Minibinder design against a GNAT family N-acetyltransferase

A tryptophan marked this site on a GNAT family N-acetyltransferase from the Terrabacteria group, lying where the last helix of an 88-residue minibinder gave way to its tail. All structures and binding effects described here were computed, and none was measured.

Target sequence: MEDLRVRVATPADGEVIAAVLTASWGGTLMVGHSTVYDALELPALLAERDSEVVGLLTYALGRDGLEVVTLDATVPRIGVGSALLAAAADTARDAGAERVWLVTTNDNLDALRFYQRRGMRIVDVSPGAVDAARSLKPSIPATGAYGIPLHDEITLELRL

Starting binder: SRIYRIYGEIFDFYLERKDYSSAMKTIRAFRLAAGDSPESRRFIADKIAEAAAAYEAATDEGDRDDLRDLLNLLYRLQYGGYGQPGTD

Here is the predicted structure of the unmutated complex.
């Protein structure tokens, strides 16, 4: 059994966070719902196993709640994503936020399964939002996971 | 360039042997070594095609689960940071 722990990132973690973001996302800039974040500048939670970073969650706190901007379990299916999401919910409660929320895309069936099984619900669909984003960032592909045409944003929410 | 050939050969070796954990580590190392470019995006697209073919051919549930994890990493890299939170 692996001992996972989640901790709050500090400025000393900047290099490891940048490496994880680059290795998993190709860079630190994250786009969605007409917003651009530099995830390296966001508050973050780190999952560790035996002093090795095995996961990262970056988030933005605002009046609309805590938004999960990135969630990366670099070792799959040992509970890292669940631990990070639970820690984000605790962080949101401590800050007085009323929800944890995120945006994914219409092709990301695995994310839809993962988050819904953990109590998140679909609260909005923005048809064509990916098409609009592609006009600004042409490198966004036309076809996504499972061969599904990539078009739409889906917002999921956990009320706290 | 030699980066694409070397990383491609290493990835293909691990994929053929069903060492999906090492294949994923190879892709993460590739991304750290290579910047975003049309060539690197083409490399990722090629590896998506290879992993997807392996997924379609696989009958073992464990293999399919591991290939799904690999494909999700590759898709995240292809999207270039567009709102794609990971999974467990």
């Amino acid at each position: 059994m692996e001992d996972l722990r989640v901790r709050v990132a500090t400025p000393a973690d900047g290099e490891v966070i940048a490496a994880v973001l680059t290795a998993s996302w190709g860079g630190t800039l994250m786009v969605g719902h007409s917003t651009v974040y530099d995830a390296l500048e966001l508050p973050a939670l780190l999952a560790e196993r035996d002093s090795e970073v095995v996961g990262l969650l970056t988030y933005a706190l605002g009046r609309d709640g805590l938004e999960v901007v990135t969630l990366d379990a670099t070792v799959p299916r040992i509970g890292v994503g669940s631990a990070l999401l639970a820690a984000a919910a605790d962080t949101a409660r401590d800050a007085g936020a009323e929800r944890v929320w995120l945006v994914t895309t219409n092709d990301n069936l695995d994310a839809l399964r993962f988050y819904q099984r953990r109590g998140m619900r679909i609260v909005d669909v923005s048809p064509g939002a990916v098409d609009a984003a592609r006009s600004l960032k042409p490198s966004i592909p036309a076809t996504g996971a499972y061969g599904i045409p990539l078009h739409d944003e889906i917002t999921l929410e956990l009320r706290l | 360039s030699r980066i694409y050939r070397i990383y491609g050969e290493i990835f293909d070796f691990y994929l053929e042997r069903k060492d999906y954990s090492s294949a994923m580590k190879t892709i993460r190392a590739f991304r750290l070594a290579a910047g975003d470019s049309p060539e690197s995006r083409r490399f990722i697209a090629d590896k998506i095609a290879e992993a997807a073919a392996a997924y379609e051919a696989a009958t073992d549930e464990g293999d399919r689960d591991d290939l799904r994890d690999l494909l999700n990493l590759l898709y995240r890299l292809q999207y270039g940071g567009y709102g794609q939170p990971g999974t467990d």

That tryptophan, the target's Trp25, met binder Arg76 and Leu77 on helix 4. Binder helix 2 lay against the target around Ala23, while the tail, residues 80 to 88, ran along the target's strands.

1. The binder replacements Tyr75→Arg and Gln84→Leu were predicted to improve binding greatly. In the tail, position 84 traded hydrogen bonds to target Thr105 and Asn108 for packing against Tyr115, which suggests that a nonpolar side chain suited these surroundings. On helix 4, Arg75 still touched target Ala145 but lacked the tyrosine's hydrogen bond to the Tyr146 backbone. Neither replacement was tested alone, and both were carried forward.

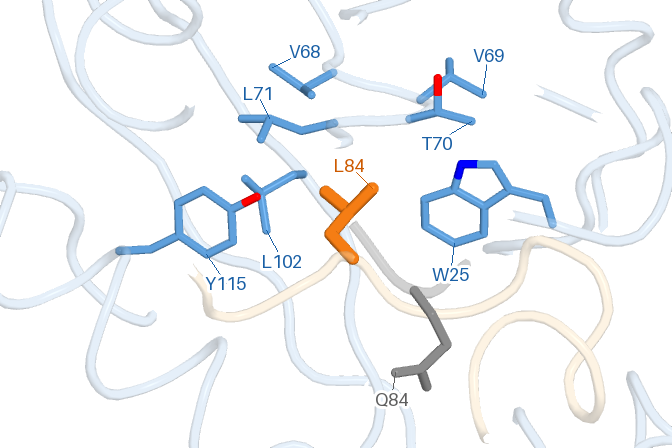
Gln84→Leu, with the old side chain gray, the new one orange and target residues, including Trp25, Leu102 and Tyr115, blue. In every panel, a dashed line is a polar contact in that particular model; the discussion ignores those that don't recur across predictions.

2. With Arg68→Tyr and Tyr79→Glu on helix 4, the candidate was far less likely to bind, by the model, than the best design so far. Arg68 had formed a salt bridge with target Asp110, and Tyr79 had hydrogen-bonded to target Asp107 while resting against Pro141 and Leu150. No reliable pose emerged, but glutamate would plausibly repel Asp107 and give up the ring's packing.

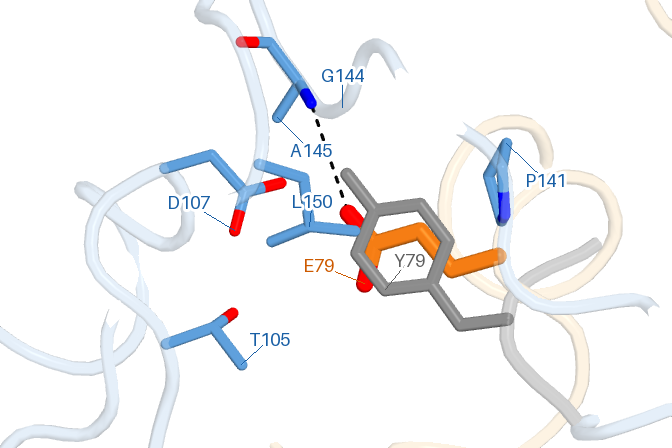
Tyr79→Glu near target Asp107, Pro141 and Leu150.

3. Arg28→Trp and Asp88→Leu were predicted to destabilize the complex severely. Arg28 on helix 2 had paired with target Asp72, and the terminal Asp88 had paired with target Arg118 and hydrogen-bonded to Gly81 and Ser82. The candidate could not be placed confidently, perhaps because neither new side chain could form those salt bridges.

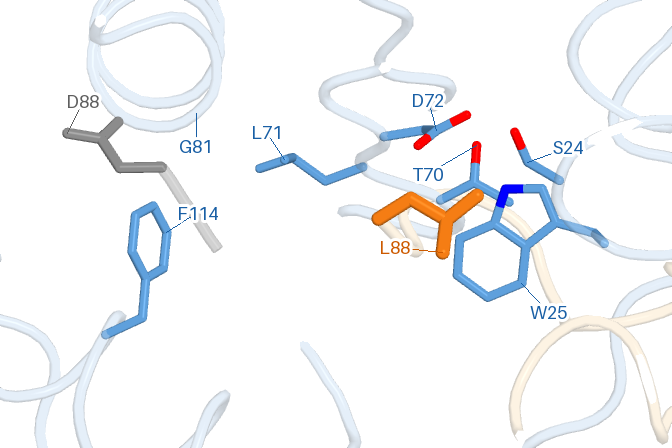
Asp88→Leu, laid onto the earlier design's pose, with target Trp25, Gly81 and Phe114.

4. Together, Asn72→Ser, Arg75→Tyr and Leu84→Phe were predicted to impair binding greatly. Binder Asn72 had hydrogen-bonded to target Asp110, a reach serine may lack, and phenylalanine may have been too bulky where leucine had met target Tyr115. Without a dependable pose, both explanations remained tentative.

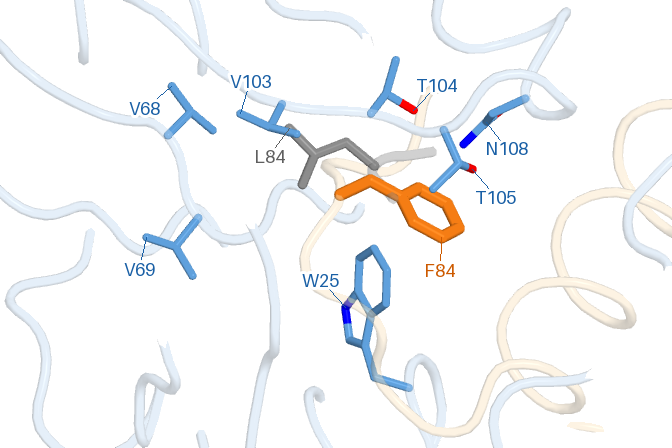
Leu84→Phe among target Trp25, Val69, Val103 and Thr105.

5. A large predicted impairment of binding followed Arg28→Glu, Leu32→Ala and Tyr82→Glu. Leu32 had covered target Ala19, Thr22 and Ala23, while Tyr82 had nestled among target Val31, Val130, Ala133 and Ile140 and hydrogen-bonded to Glu153. The new arrangement was uncertain, but the old one would have lost nonpolar packing and set acids beside target Asp72 and Glu153.

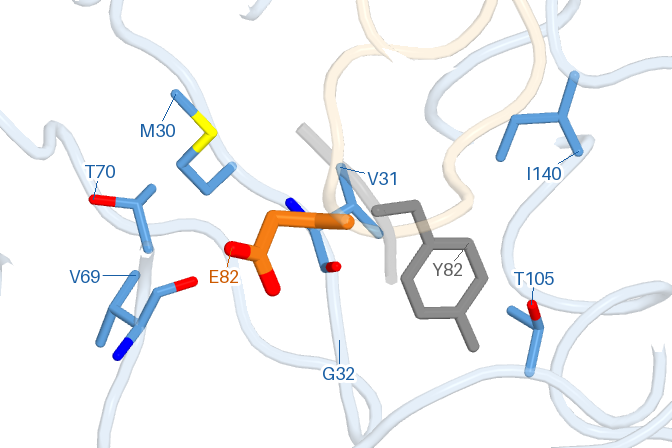
Tyr82→Glu, laid onto the earlier design's pose, with target Val31, Thr105 and Ile140.

6. Asp12→Arg and Asp66→Ser were predicted to stabilize the complex. Position 12 on helix 1 had no lasting target contact before or after. Ser66 gave up a salt bridge to target Arg77, although binder Asp65 and Asp69 gained packing against that arginine. The contacts did not clearly explain the gain. Both replacements were kept.

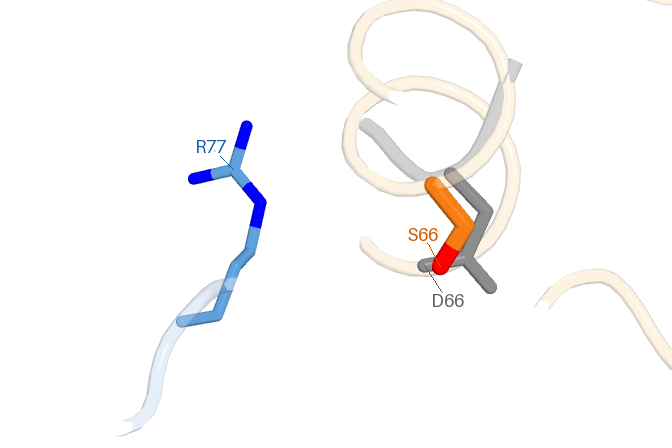
Asp66→Ser beside target Arg77.

7. By the model, Ser21→Leu and Thr87→Tyr made binding far less likely. Leu21 only grazed target Thr74 and Val75, and Tyr87, like the threonine, merely brushed target Ala73 and Phe114. Despite some new contacts on helix 2, binder Arg28 lost its salt bridge to target Asp72 and binder Leu32 left target Ala23, suggesting an unfavorable shift of that helix.

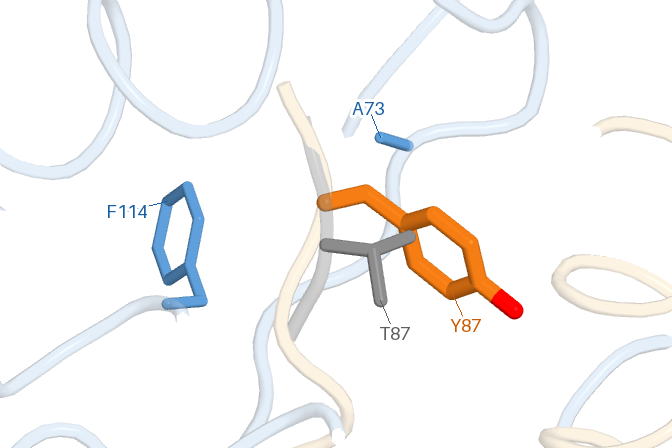
Thr87→Tyr with target Ala73 and Phe114.

8. The candidate carrying Arg28→Tyr and Pro85→Leu had a much less stable predicted complex. Tyr28 still lay against target Ala23 and Thr74 but lost the hydrogen bond to Ser24 and the salt bridge to Asp72. Leu85 gained packing along target Leu71 to Ala73, plus backbone hydrogen bonds. Losing arginine's polar contacts, or proline's rigidity, may have outweighed these gains.

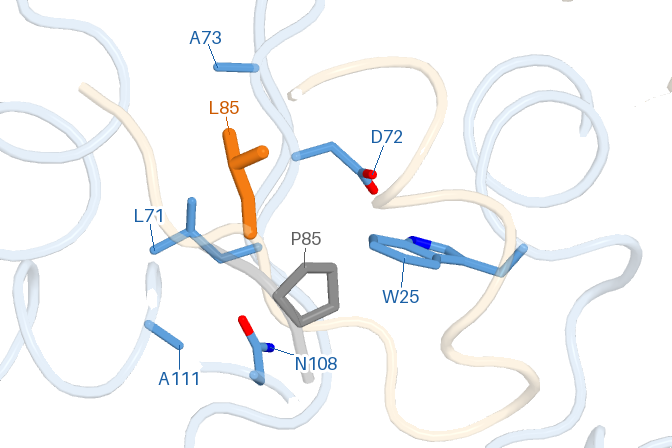
Pro85→Leu alongside target Leu71, Asp72 and Ala73.

9. Asp65→Asn and Asn72→His, both on helix 4, were predicted to impair binding. Asn65 preserved the contacts with target Arg77, though without a complementary charge. His72 lost the hydrogen bond to target Asp110 and scarcely reached Asn108. Either change could have been responsible.

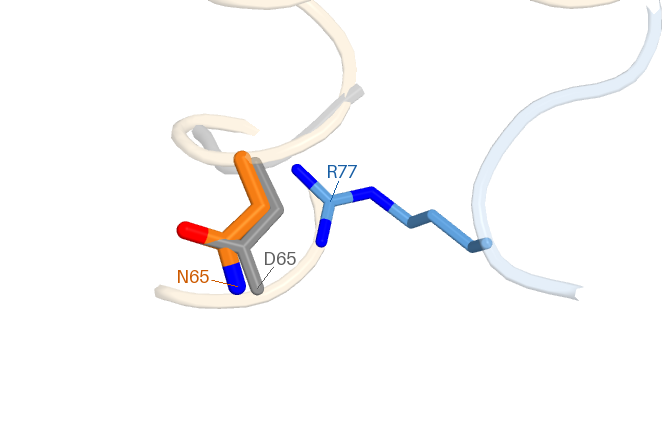
Asp65→Asn next to target Arg77.

10. Predicted binding was essentially unchanged by Gln78→Thr and Leu84→Ile. Thr78 loosened the contact with target Pro141. Position 84, which by then lay against target Val69 and Val103, moved to Val68, Leu102 and Tyr115, so this nonpolar region seemed to accept either isomer. The replacements were not kept.

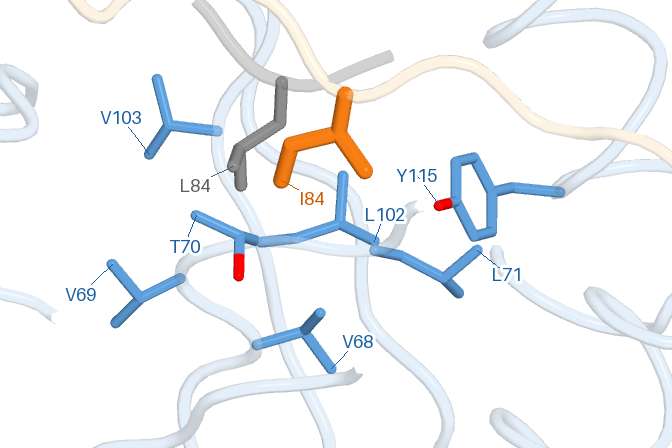
Leu84→Ile among target Val68, Leu102 and Tyr115.

11. Ser21→Leu, Lys25→Glu and Thr87→Tyr were predicted to destabilize the complex greatly. Binder positions 21 and 25 had made no persistent target contact, and Thr87 only glancing ones. With no trustworthy pose, the contacts offered no explanation, but the result echoed candidate 7, which shared the replacements at 21 and 87.

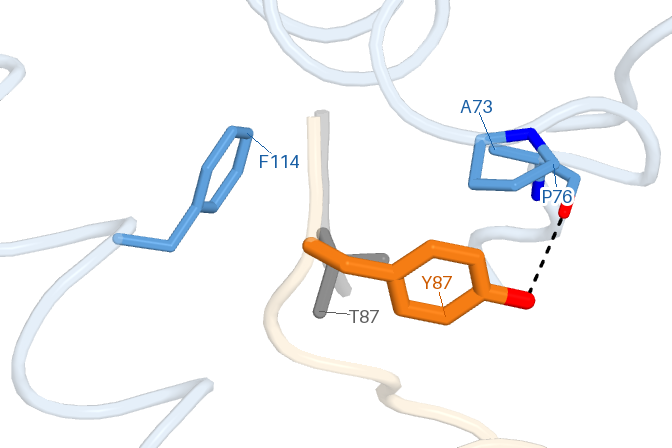
Thr87→Tyr near target Ala73, Pro76 and Phe114.

12. With Leu32→Ile, Asp65→Gly and Asp88→His, the candidate was less likely to bind, by the model. Ile32 retained only target Ala23, and Gly65 kept its backbone hydrogen bond to target Arg77 but not the packing. His88 rested against target Asp110 and Phe114 without hydrogen-bonding to the target backbone from Gly79 to Gly81, whose amides probably favor a carboxylate.

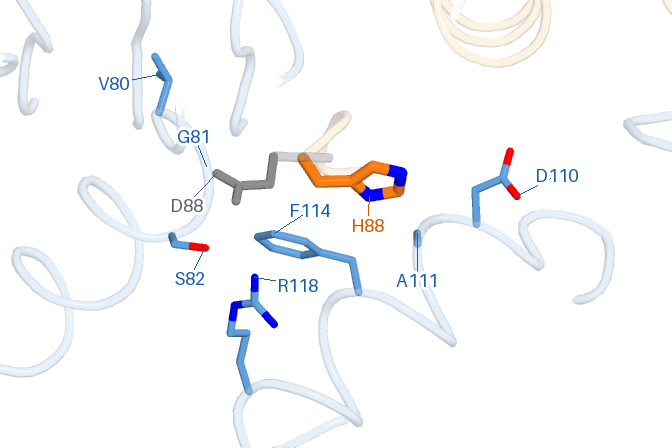
Asp88→His with target Val80, Gly81, Asp110 and Phe114.

13. Ile10→Glu, Ser40→Thr and Lys47→Arg were predicted to improve binding. These positions on helices 1 and 3 had no steady contact with the target in either form. Elsewhere, binder Arg31 gained a hydrogen bond to the target's Gly26 backbone, and Leu84 gained packing against target Thr105. The effect was presumably indirect, and all three replacements joined the best design so far.

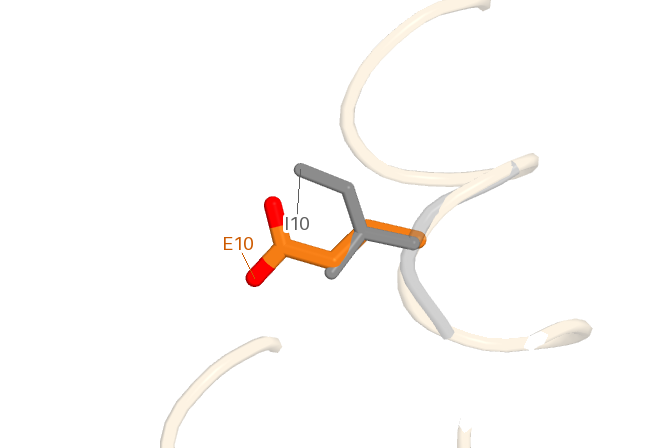
Ile10→Glu, with no target residue close enough to be drawn.

14. Binding was predicted to be sharply impaired by Arg31→Ala, Gln78→Lys and Thr87→Val. Ala31 lost the hydrogen bond to target Gly26, while Lys78 still met target Pro141. Thr87 had by then settled against target Ala111 and Phe114, packing that valine did not maintain despite its similar size. The salt bridge from binder Arg28 to target Asp72 also disappeared, leaving several possible causes.

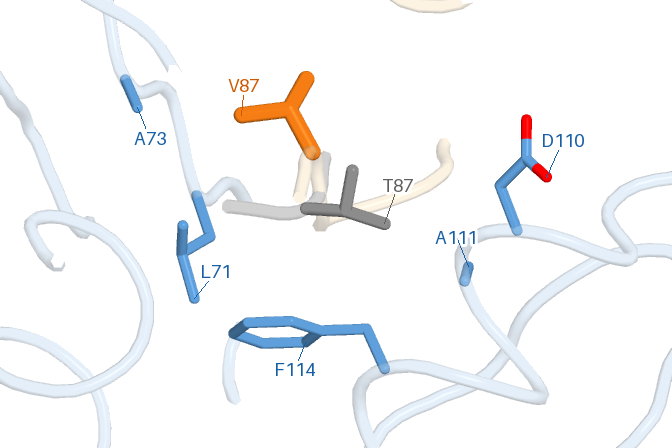
Thr87→Val near target Leu71, Ala111 and Phe114.

15. Arg75→Tyr and Thr87→Gln strongly destabilized the modelled complex. Tyr75 touched target Gly144 and Ala145 as arginine had, whereas Gln87 left target Phe114 and only skimmed Ala111. Backbone hydrogen bonds from binder Gly83 to target Val31 and from binder Gly86 to target Leu71 were lost, so the longer side chain at 87 may have displaced the tail.

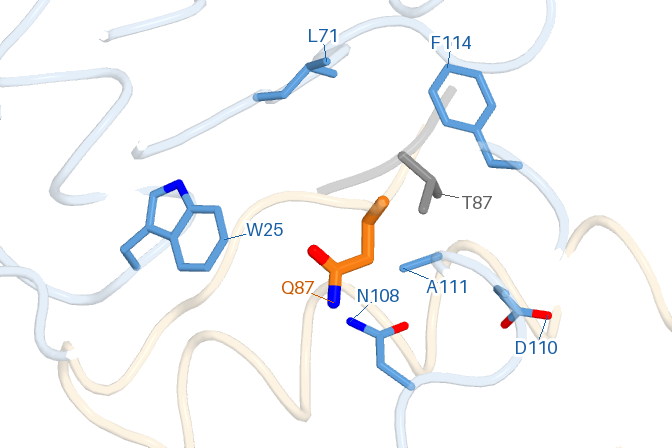
Thr87→Gln with target Leu71, Ala111 and Phe114.

16. Arg28→Leu, Asp65→Trp and Asp69→Ile left the candidate far less likely to bind, by the model. Its position on the target was unresolved. Nonpolar side chains could not reproduce the salt bridges from Arg28 to target Asp72 or from Asp69 to target Arg77, a likely reason for the decline.

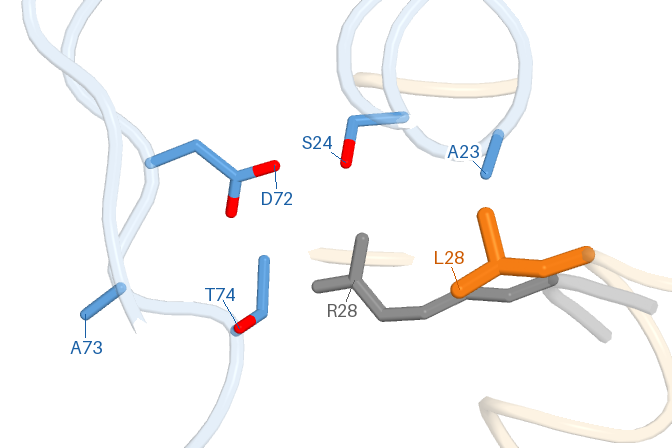
Arg28→Leu, laid onto the earlier design's pose, with target Ser24, Asp72 and Thr74.

The best design overall was candidate 13, which carried Ile10→Glu, Asp12→Arg, Ser40→Thr, Lys47→Arg, Asp66→Ser, Tyr75→Arg and Gln84→Leu. By the model, it was far more likely to bind than the starting binder, and its interface was predicted with confidence.

Final binder: SRIYRIYGEEFRFYLERKDYSSAMKTIRAFRLAAGDSPETRRFIADRIAEAAAAYEAATDEGDRDSLRDLLNLLRRLQYGGYGLPGTD

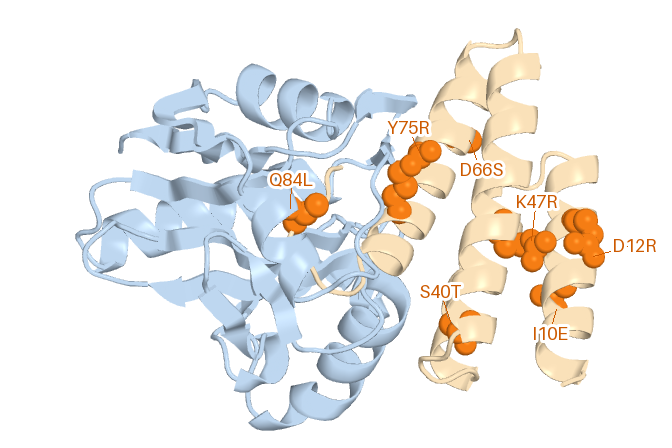
The whole final complex, with the target pale blue, the binder pale orange and side chains that differ from the start as orange spheres.

Because replacements always came in groups, the preferences at single positions are inferences. On the binder's helices, the predictions favored arginine at 28 for target Asp72 and Ser24, arginine at 31 for the target's Gly26 backbone, and leucine at 32 over target Ala23. They also favored aspartates at 65 and 69 by target Arg77, asparagine at 72 for target Asp110, arginine at 75, and tyrosine at 79 between target Asp107 and Pro141. Binder Arg76 and Leu77, against target Trp25, were never varied.

In the tail, the predictions favored intact backbone pairing with target Val31 and Leu71, tyrosine at 82, leucine or isoleucine at 84, proline at 85, threonine at 87 and aspartate at 88. They argued against removing the charge at 28 or 88, putting acids at 79 or 82, and adding aromatic bulk at 84 or 87. Even valine and glutamine at 87 appeared only in candidates predicted to bind far less well.